A leucine in a surface loop sits at the heart of this site on a bacterial iron transporter, with an arginine-rich helix on one side and a strand of mostly polar residues on the other. The binder is an antibody Fv. All structures and binding outcomes here are computed predictions, with no affinity measurements behind them.

Target sequence (possibly a single domain): MTVLGDLDPGQRARVQHVRCEPRVRRRLLEMGLLPGTEIEVIRRAPMGDPIEVRLRGYSLSLRHAEAAGVEVSPRSESVRAGRPSTASPLPAE

Starting Fv: VH: EVQLVESGGGLVQPGGSLRLSCAASGFTLAFNLMNWVRQAPGKGLEWVGFILGNLAGGTTEYSTSVKGRFTISRDNSKNTLYLQMNSLRAEDTAVYYCARYDYDGSFDFWGQGTLVTVSS VL: DIQMTQSPSSLSASVGDRVTITCRASSSVYSVHWYQQKPGKAPKLLIYDTSKLESGVPSRFSGSGSGTDYTLTISSLQPEDFATYYCQQGFIDSTTFGQGTKLEIK

Predicted starting complex, target first:
Amino acid sequence: MTVLGDLDPGQRARVQHVRCEPRVRRRLLEMGLLPGTEIEVIRRAPMGDPIEVRLRGYSLSLRHAEAAGVEVSPRSESVRAGRPSTASPLPAE
Amino acid sequence: EVQLVESGGGLVQPGGSLRLSCAASGFTLAFNLMNWVRQAPGKGLEWVGFILGNLAGGTTEYSTSVKGRFTISRDNSKNTLYLQMNSLRAEDTAVYYCARYDYDGSFDFWGQGTLVTVSS
Amino acid sequence: DIQMTQSPSSLSASVGDRVTITCRASSSVYSVHWYQQKPGKAPKLLIYDTSKLESGVPSRFSGSGSGTDYTLTISSLQPEDFATYYCQQGFIDSTTFGQGTKLEIK
Repeated sequence: MTVLGDLDPGQRARVQHVRCEPRVRRRLLEMGLLPGTEIEVIRRAPMGDPIEVRLRGYSLSLRHAEAAGVEVSPRSESVRAGRPSTASPLPAE
Repeated sequence: EVQLVESGGGLVQPGGSLRLSCAASGFTLAFNLMNWVRQAPGKGLEWVGFILGNLAGGTTEYSTSVKGRFTISRDNSKNTLYLQMNSLRAEDTAVYYCARYDYDGSFDFWGQGTLVTVSS
Repeated sequence: DIQMTQSPSSLSASVGDRVTITCRASSSVYSVHWYQQKPGKAPKLLIYDTSKLESGVPSRFSGSGSGTDYTLTISSLQPEDFATYYCQQGFIDSTTFGQGTKLEIK
């Protein structure tokens, strides 16, 4: 079983379950990170924490401990033809 | 403690419009994913649509059976969810429930429903 | 897009019987939730995340399953258990319910 915290930048996945502590679960629910959500890991800070993910057309940053509670089904990594487009890099930690 | 109370149902002619309300208490709508689910008389449950919480941009999604005709909204100051139903059809006749989506994908709280009857 | 098919659509049983209701998904899902609905009332969550009992739900209810096949079991029926039962898969963008199983007193 794969968790969000184990994905590398560029990997995509679908959220299967959220098994976080109640406070984290509430935050993720409020941010729309729920079962069935498609996500993409955009970047990780140099120590792998925090992790930026994209979902529903917006991004959020997660601590590794938060992302470790999010079970995912990874998609095969495939580079779609097309130019990568980043409006700006994430802030460094 | 958590309560959801639907209102605004009634009899309406085909092609008409109706707005349902769902008053919430015991929690804040703006921070929760809310759904409408309907049940035609003698039939099963059918998901209608959802609205995400404020932090997720309040994005809405709809089932294909209602997309383009129904609109979900909320008034955070009144802690009330709405379903605007336009271009109503006979097959929209149902009891309409509002329901709160939990982090595991279940609906943990439901209102008691309000009946909408579409007939000429 | 995931269809949830329940079996049986209805059944008759006596108080004290053991009853099993099945729910099959058209493609693999991670978990299924179960609801009880009595006539004229809203659905009530019984089992979430396949096997976890919602608060206040009697322990005679249990759930199991994985992949495409899930079951709800009532180990010893009580008079208050005669109702319609629904399964649900909870992926947010494709939430679907089974068609229901009506459980009647024999």

Numbering runs sequentially along each chain and follows no antibody scheme. Binder residues are labelled heavy or light, and unlabelled residues belong to the target. Each variant is made from, and compared with, the best design so far, called the parent.

At the start, the central leucine, Leu34, is contacted by heavy Leu33, heavy Tyr101 and light Ile92. The heavy chain also covers Arg25, Glu30 and Met31 on the helix. The light chain lies over Pro35 and Gly36 in the loop and Arg14, Gln16 and His17 on the strand.

## Variant 1: light 30

Following light Tyr30Arg, the Fv is predicted to bind the target much more strongly. In CDR-L1, the tyrosine packs against Gln16, His17 and Glu71 and hydrogen-bonds to Arg19 and Glu71. Arginine keeps the packing and forms a salt bridge with Glu71, a plausible source of the gain. It also brings a like charge near Arg19, which moves out of range of light Asp49, its salt-bridge partner, and light Lys52. This variant becomes the parent.

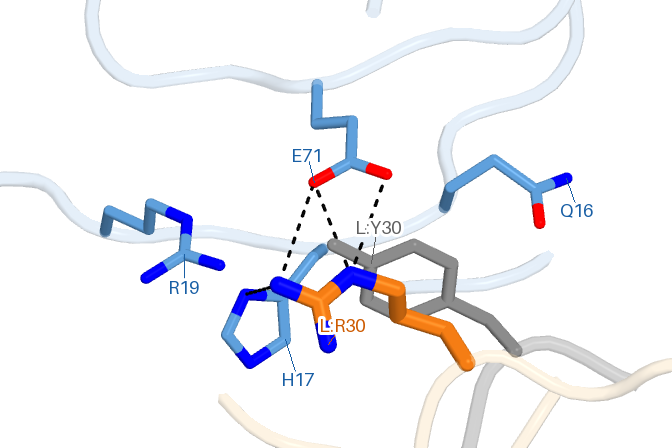
Light Tyr30Arg beside Gln16, His17, Arg19 and Glu71, with the old side chain gray, the new one orange and target residues blue. Throughout, dashed lines are the polar contacts of just the one model drawn; the text follows the consensus of the predictions, so the two can differ.

## Variant 2: heavy 33, light 30, 90 and 91

Heavy Leu33Ile, light Arg30Tyr, light Gly90Ala and light Phe91Tyr together render the modelled Fv far less sticky toward the target. No reliable pose emerges, so the new contacts are unknown. In the parent, heavy Leu33 rests on Leu29 and Leu34, light Gly90 grazes Pro35, and light Phe91 covers Arg14, Gln16, Pro35 and Gly36. Undoing the earlier gain at light 30 probably contributes, but the mutations cannot be separated. The parent stays.

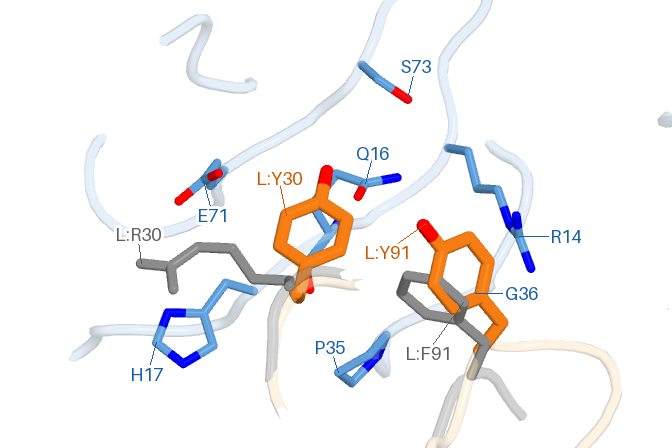
Light Arg30Tyr and Phe91Tyr, overlaid on the parent's pose, near Arg14, Gln16, His17, Pro35 and Glu71.

## Variant 3: heavy 104, light 93 and 94

When heavy Asp104Lys, light Asp93Val and light Ser94Glu are introduced, predicted binding is greatly weakened. The complex cannot be modelled with confidence. In the parent, Arg14 makes a salt bridge with light Asp93 and a hydrogen bond with light Ser94, and both CDR-L3 partners are replaced. The charge also reverses at heavy 104, on the edge of Pro35. Any of these could be responsible, and none is kept.

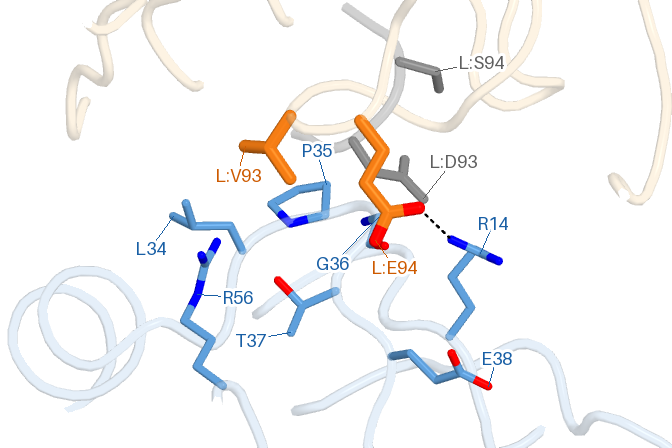
Light Asp93Val and Ser94Glu with Arg14, Glu38 and the Leu34 loop.

## Variant 4: heavy 103

Introducing heavy Tyr103Phe is expected to lower binding sharply. The CDR-H3 tyrosine packs against Val18 and Arg25 and hydrogen-bonds to Arg25. Phenylalanine lacks only the hydroxyl, yet gives no dependable pose, which suggests that Arg25 needs a polar partner here. The parent is unchanged.

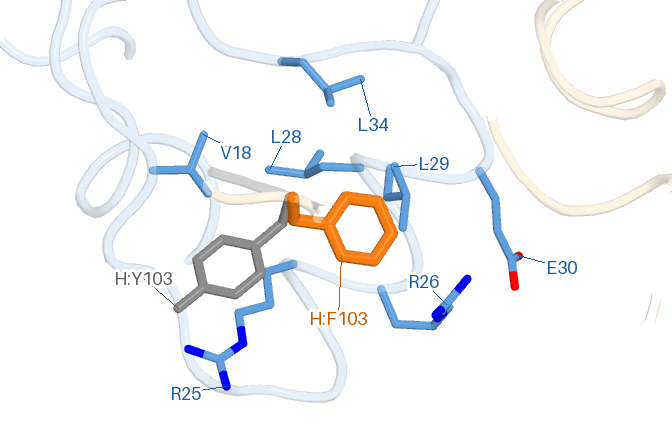
Heavy Tyr103Phe, overlaid on the parent's pose, among Val18, Arg25, Leu29 and Leu34.

## Variant 5: light 91

With light Phe91Thr in place, the target is predicted to be engaged far worse than by the parent. The CDR-L3 ring spans strand and loop, from Arg14 and Gln16 to Pro35 and Gly36. A short, polar threonine is probably unable to cover that surface, though the model is too uncertain to show where it sits. The phenylalanine stays.

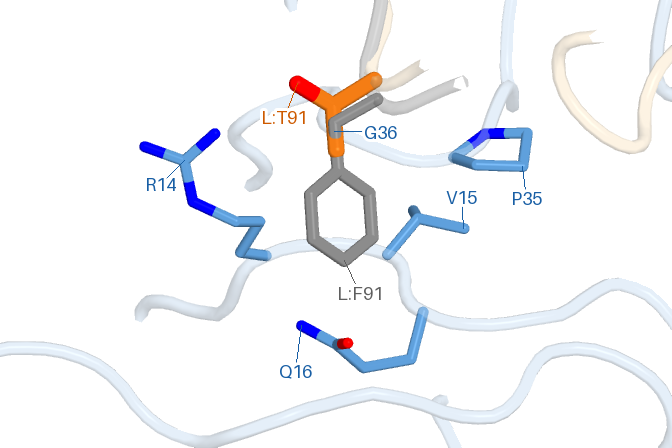
Light Phe91Thr facing Arg14, Gln16, Pro35 and Gly36.

## Variant 6: heavy 32, 33 and 55, light 49

For heavy Asn32Ser, heavy Leu33Ile, heavy Leu55Gln and light Asp49Ser, the computed call is much worse. No trustworthy pose results. The mutations shorten heavy Asn32, which hydrogen-bonds to Arg26, and light Asp49, which hydrogen-bonds to His17. They also reshape the residue on Leu29 and Leu34 and make polar the leucine lying against Glu30. With so much altered, no single cause stands out, and the set is dropped.

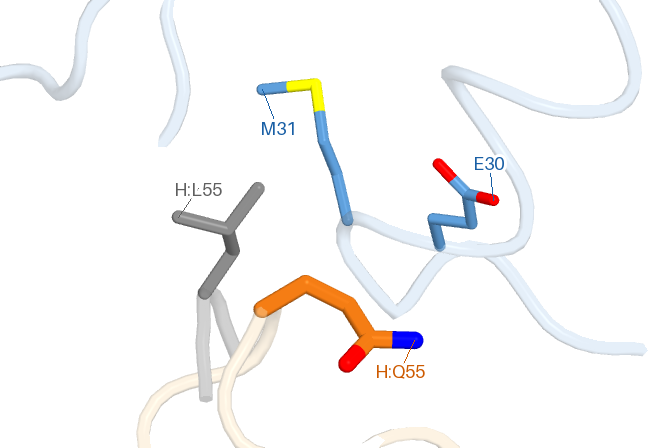
Heavy Leu55Gln next to Glu30 and Met31.

## Variant 7: heavy 31

After heavy Phe31Asp, the Fv is expected to bind far more weakly. The CDR-H1 phenylalanine packs against Glu30. Aspartate would swap that nonpolar contact for a negative charge beside another, a likely reason why no convincing pose is found. The parent stands.

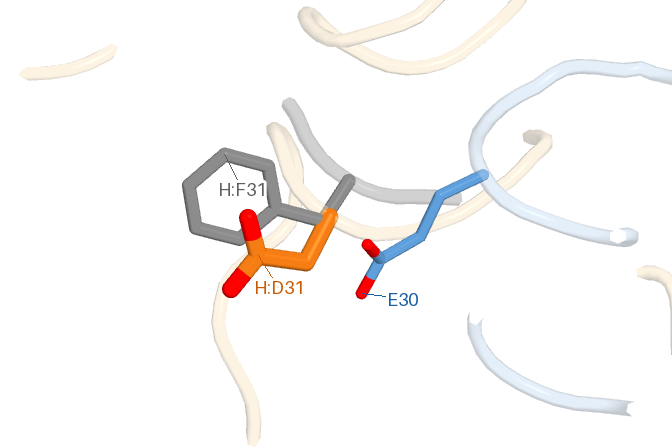
Heavy Phe31Asp next to Glu30.

## Variant 8: heavy 103

In the model, heavy Tyr103Asp makes the Fv much less sticky toward the target. Aspartate could in principle pair with Arg25, but it gives up the ring that lies against Val18 and Arg25, and the Fv finds no settled position. In this parent, a complementary charge alone apparently cannot stand in for the tyrosine, which is retained.

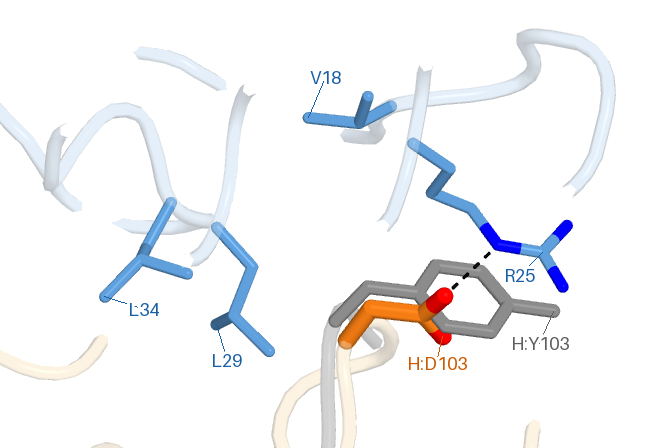
Heavy Tyr103Asp with Val18, Arg25, Leu29 and Leu34.

## Variant 9: heavy 104

When heavy Asp104Asn is introduced, predicted binding is essentially unchanged. Both side chains only brush Pro35, so the charge seems to matter little. The hydrogen bonds from light Asp49 to His17 and from light Ser94 to Arg14 disappear at no evident cost. The parent is kept.

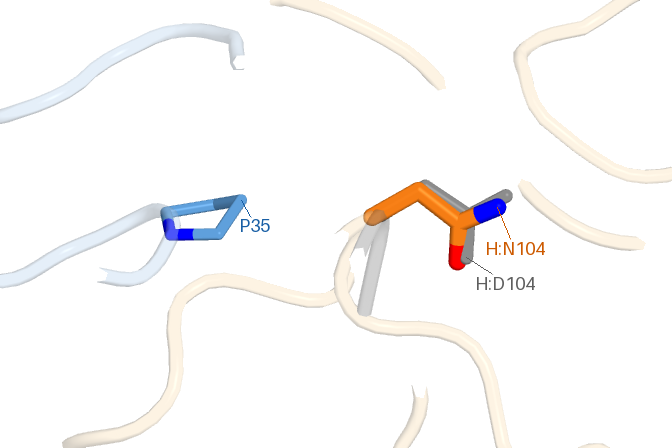
Heavy Asp104Asn near Pro35.

## Variant 10: heavy 103, light 30 and 93

Introducing heavy Tyr103Asp, light Arg30Asn and light Asp93Asn is predicted to raise binding. Heavy Asp103 loses the Val18 contact but forms a salt bridge with Arg25. Light Asn30 gives up Glu71 and hydrogen-bonds with the strand at Gln16 and His17, through backbone atoms. With light Arg30 gone, Arg19 pairs with light Asp49 again, although light Lys52 is also close. Light Asn93 has no stable contact, so both the salt bridge to Arg14 and the like charge near Glu38 vanish. Heavy Leu33 slips off Leu34, and the hydrogen bonds of light Asp49 and light Ser94 are lost.

Heavy Tyr103Asp alone is strongly unfavorable in the same parent, so its effect depends on one or both light-chain mutations. They may let the Fv settle where the shorter side chain can reach Arg25. All three are carried forward.

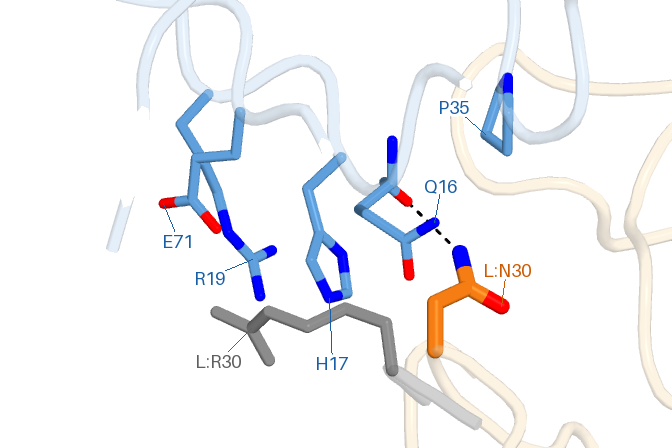
Light Arg30Asn with Gln16, His17, Arg19 and Glu71.

## Variant 11: heavy 56

With heavy Ala56Gly in place, the modelled Fv engages the target about as well as the parent does. This CDR-H2 position keeps its backbone hydrogen bond to Glu30 but loses the methyl group against Met31. Heavy Leu52 moves from Arg56 to Gly32, and heavy Phe31 stops packing against Glu30. The surviving backbone bond and the repacking may cushion the loss. The alanine stays.

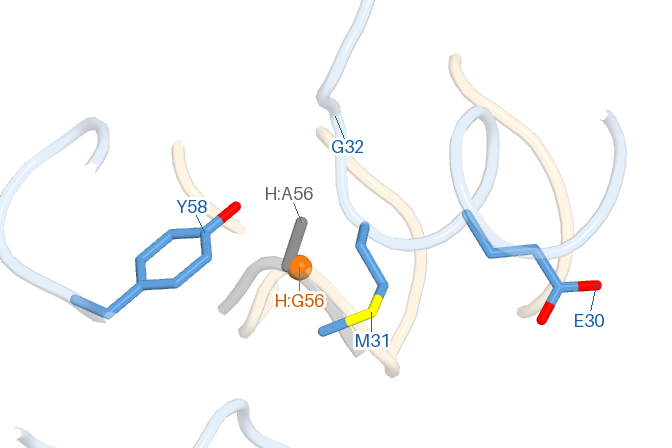
Heavy Ala56Gly near Glu30, Met31, Gly32 and Tyr58.

## Variant 12: heavy 104

For heavy Asp104Thr, the predicted call is worse. Threonine grazes Pro35 just as aspartate does. Heavy Leu33 regains Leu34 while light Ile92 loses Gly36, a trade that does not clearly explain the decline. Since asparagine is tolerated in the previous parent, the branched threonine may suit the shape of CDR-H3 less well. It is not kept.

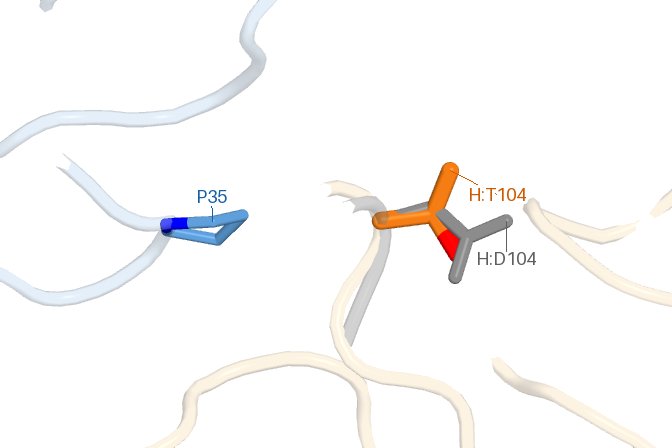
Heavy Asp104Thr near Pro35.

## Variant 13: heavy 31, 33 and 52, light 31

Following heavy Phe31Val, heavy Leu33Ile, heavy Leu52Met and light Ser31Ala, the Fv is predicted to bind more strongly. Heavy Ile33 packs against Leu29 and Leu34, which the leucine only skims in this parent. The longer, flexible heavy Met52 reaches Leu34 while keeping Arg56. Heavy Val31 still rests on Glu30, though a backbone hydrogen bond to Arg26 goes, and light 31 remains marginal at His17. Light Phe91 loses Gln16, and light Ile92 loses Gly36.

Closer nonpolar packing around Leu34 is the likeliest explanation, but no mutation is isolated. Heavy Leu33Ile also appears in variants 2 and 6, a reminder that a group's result says little about each member. This variant becomes the parent.

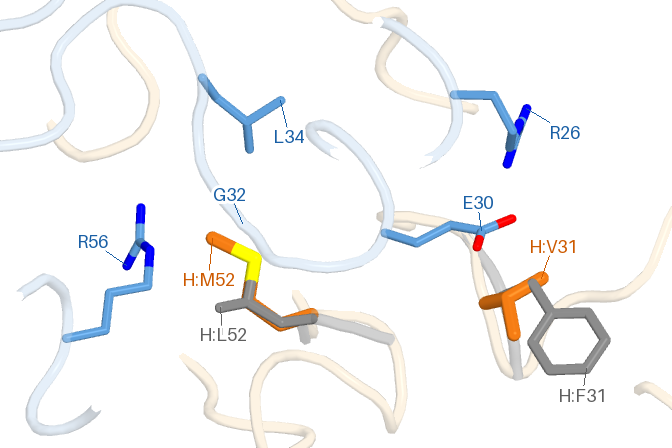
Heavy Phe31Val and Leu52Met with Arg26, Glu30, Leu34 and Arg56.

## Variant 14: heavy 56

Heavy Ala56Gly, in this parent, leaves the Fv less sticky toward the target in the prediction. As in variant 11, the backbone bond to Glu30 survives, the Met31 contact goes, and heavy 52 shifts toward Gly32. This time the shift costs heavy Met52 its hold on Leu34, which may be why the same mutation now carries a penalty. The alanine is retained.

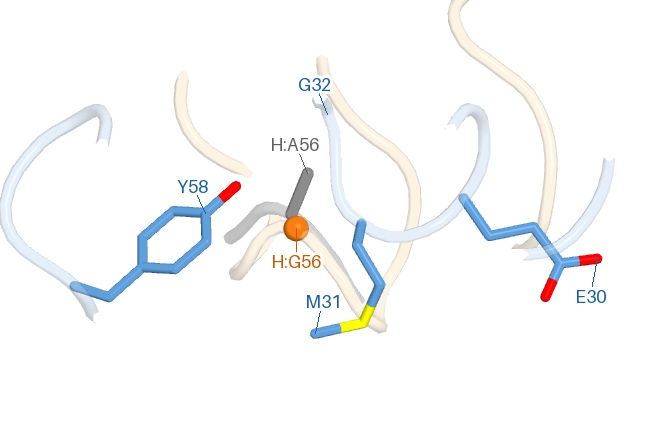
Heavy Ala56Gly with Glu30, Met31, Gly32 and Tyr58.

## Variant 15: heavy 32 and 52, light 91

When heavy Asn32Phe, heavy Met52Leu and light Phe91Leu are introduced, computed binding is greatly weakened. Heavy Phe32 lies against Arg26 but cannot replace the hydrogen bond. Heavy Leu52 loses Arg56 and scarcely reaches Leu34, which heavy Tyr101 also leaves. Light Leu91 keeps Pro35 and Gly36 but falls short of Arg14. The losses probably add up, though their shares are unknown, and the parent stays.

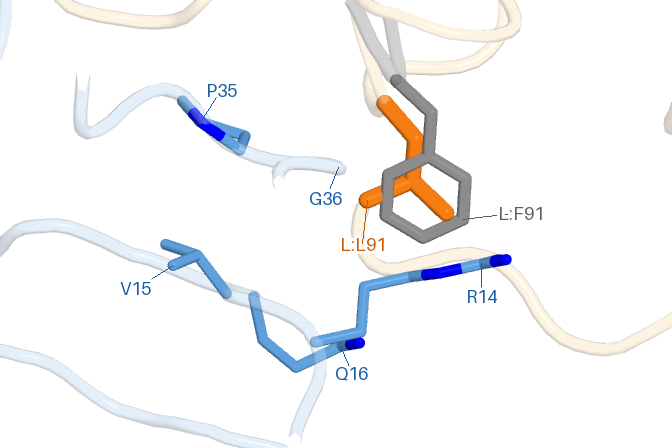
Light Phe91Leu facing Arg14, Gln16, Pro35 and Gly36.

## What the target wants

The best design overall is variant 13, which has a confidently modelled interface and is predicted to bind far better than the starting Fv. It carries heavy Phe31Val, Leu33Ile, Leu52Met and Tyr103Asp, with light Tyr30Asn, Ser31Ala and Asp93Asn.

Its sequence: VH: EVQLVESGGGLVQPGGSLRLSCAASGFTLAVNIMNWVRQAPGKGLEWVGFIMGNLAGGTTEYSTSVKGRFTISRDNSKNTLYLQMNSLRAEDTAVYYCARYDDDGSFDFWGQGTLVTVSS VL: DIQMTQSPSSLSASVGDRVTITCRASSSVNAVHWYQQKPGKAPKLLIYDTSKLESGVPSRFSGSGSGTDYTLTISSLQPEDFATYYCQQGFINSTTFGQGTKLEIK

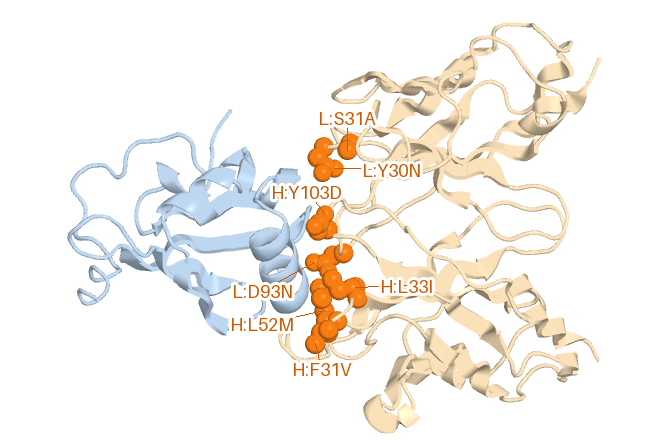
The whole final complex, with the target pale blue, the binder pale orange and side chains that differ from the start as orange spheres.

The predictions favor a hydrophobic collar around Leu34, built from heavy Ile33, heavy Met52, heavy Tyr101 and light Ile92, which also makes a backbone hydrogen bond to Pro35. Beside it, they favor phenylalanine at light 91, spanning Arg14, Pro35 and Gly36.

On the helix, Glu30 and Met31 suit nonpolar side chains at heavy 31, 55 and 56, while Arg26 takes a hydrogen bond from heavy Asn32. Arg25 appears to need a polar partner at heavy 103: tyrosine, or aspartate when accompanied by light Asn30 and light Asn93. On the strand, light 30 can serve as an arginine paired with Glu71 or, in that same combination, as an asparagine bonded to the backbone, with light Asp49 pairing with Arg19.

The models argue against aspartate at heavy 31, phenylalanine at heavy 103, threonine at light 91 or heavy 104, and glycine at heavy 56 alongside heavy Met52. They also argue against assuming that a mutation's effect carries over from one background to another.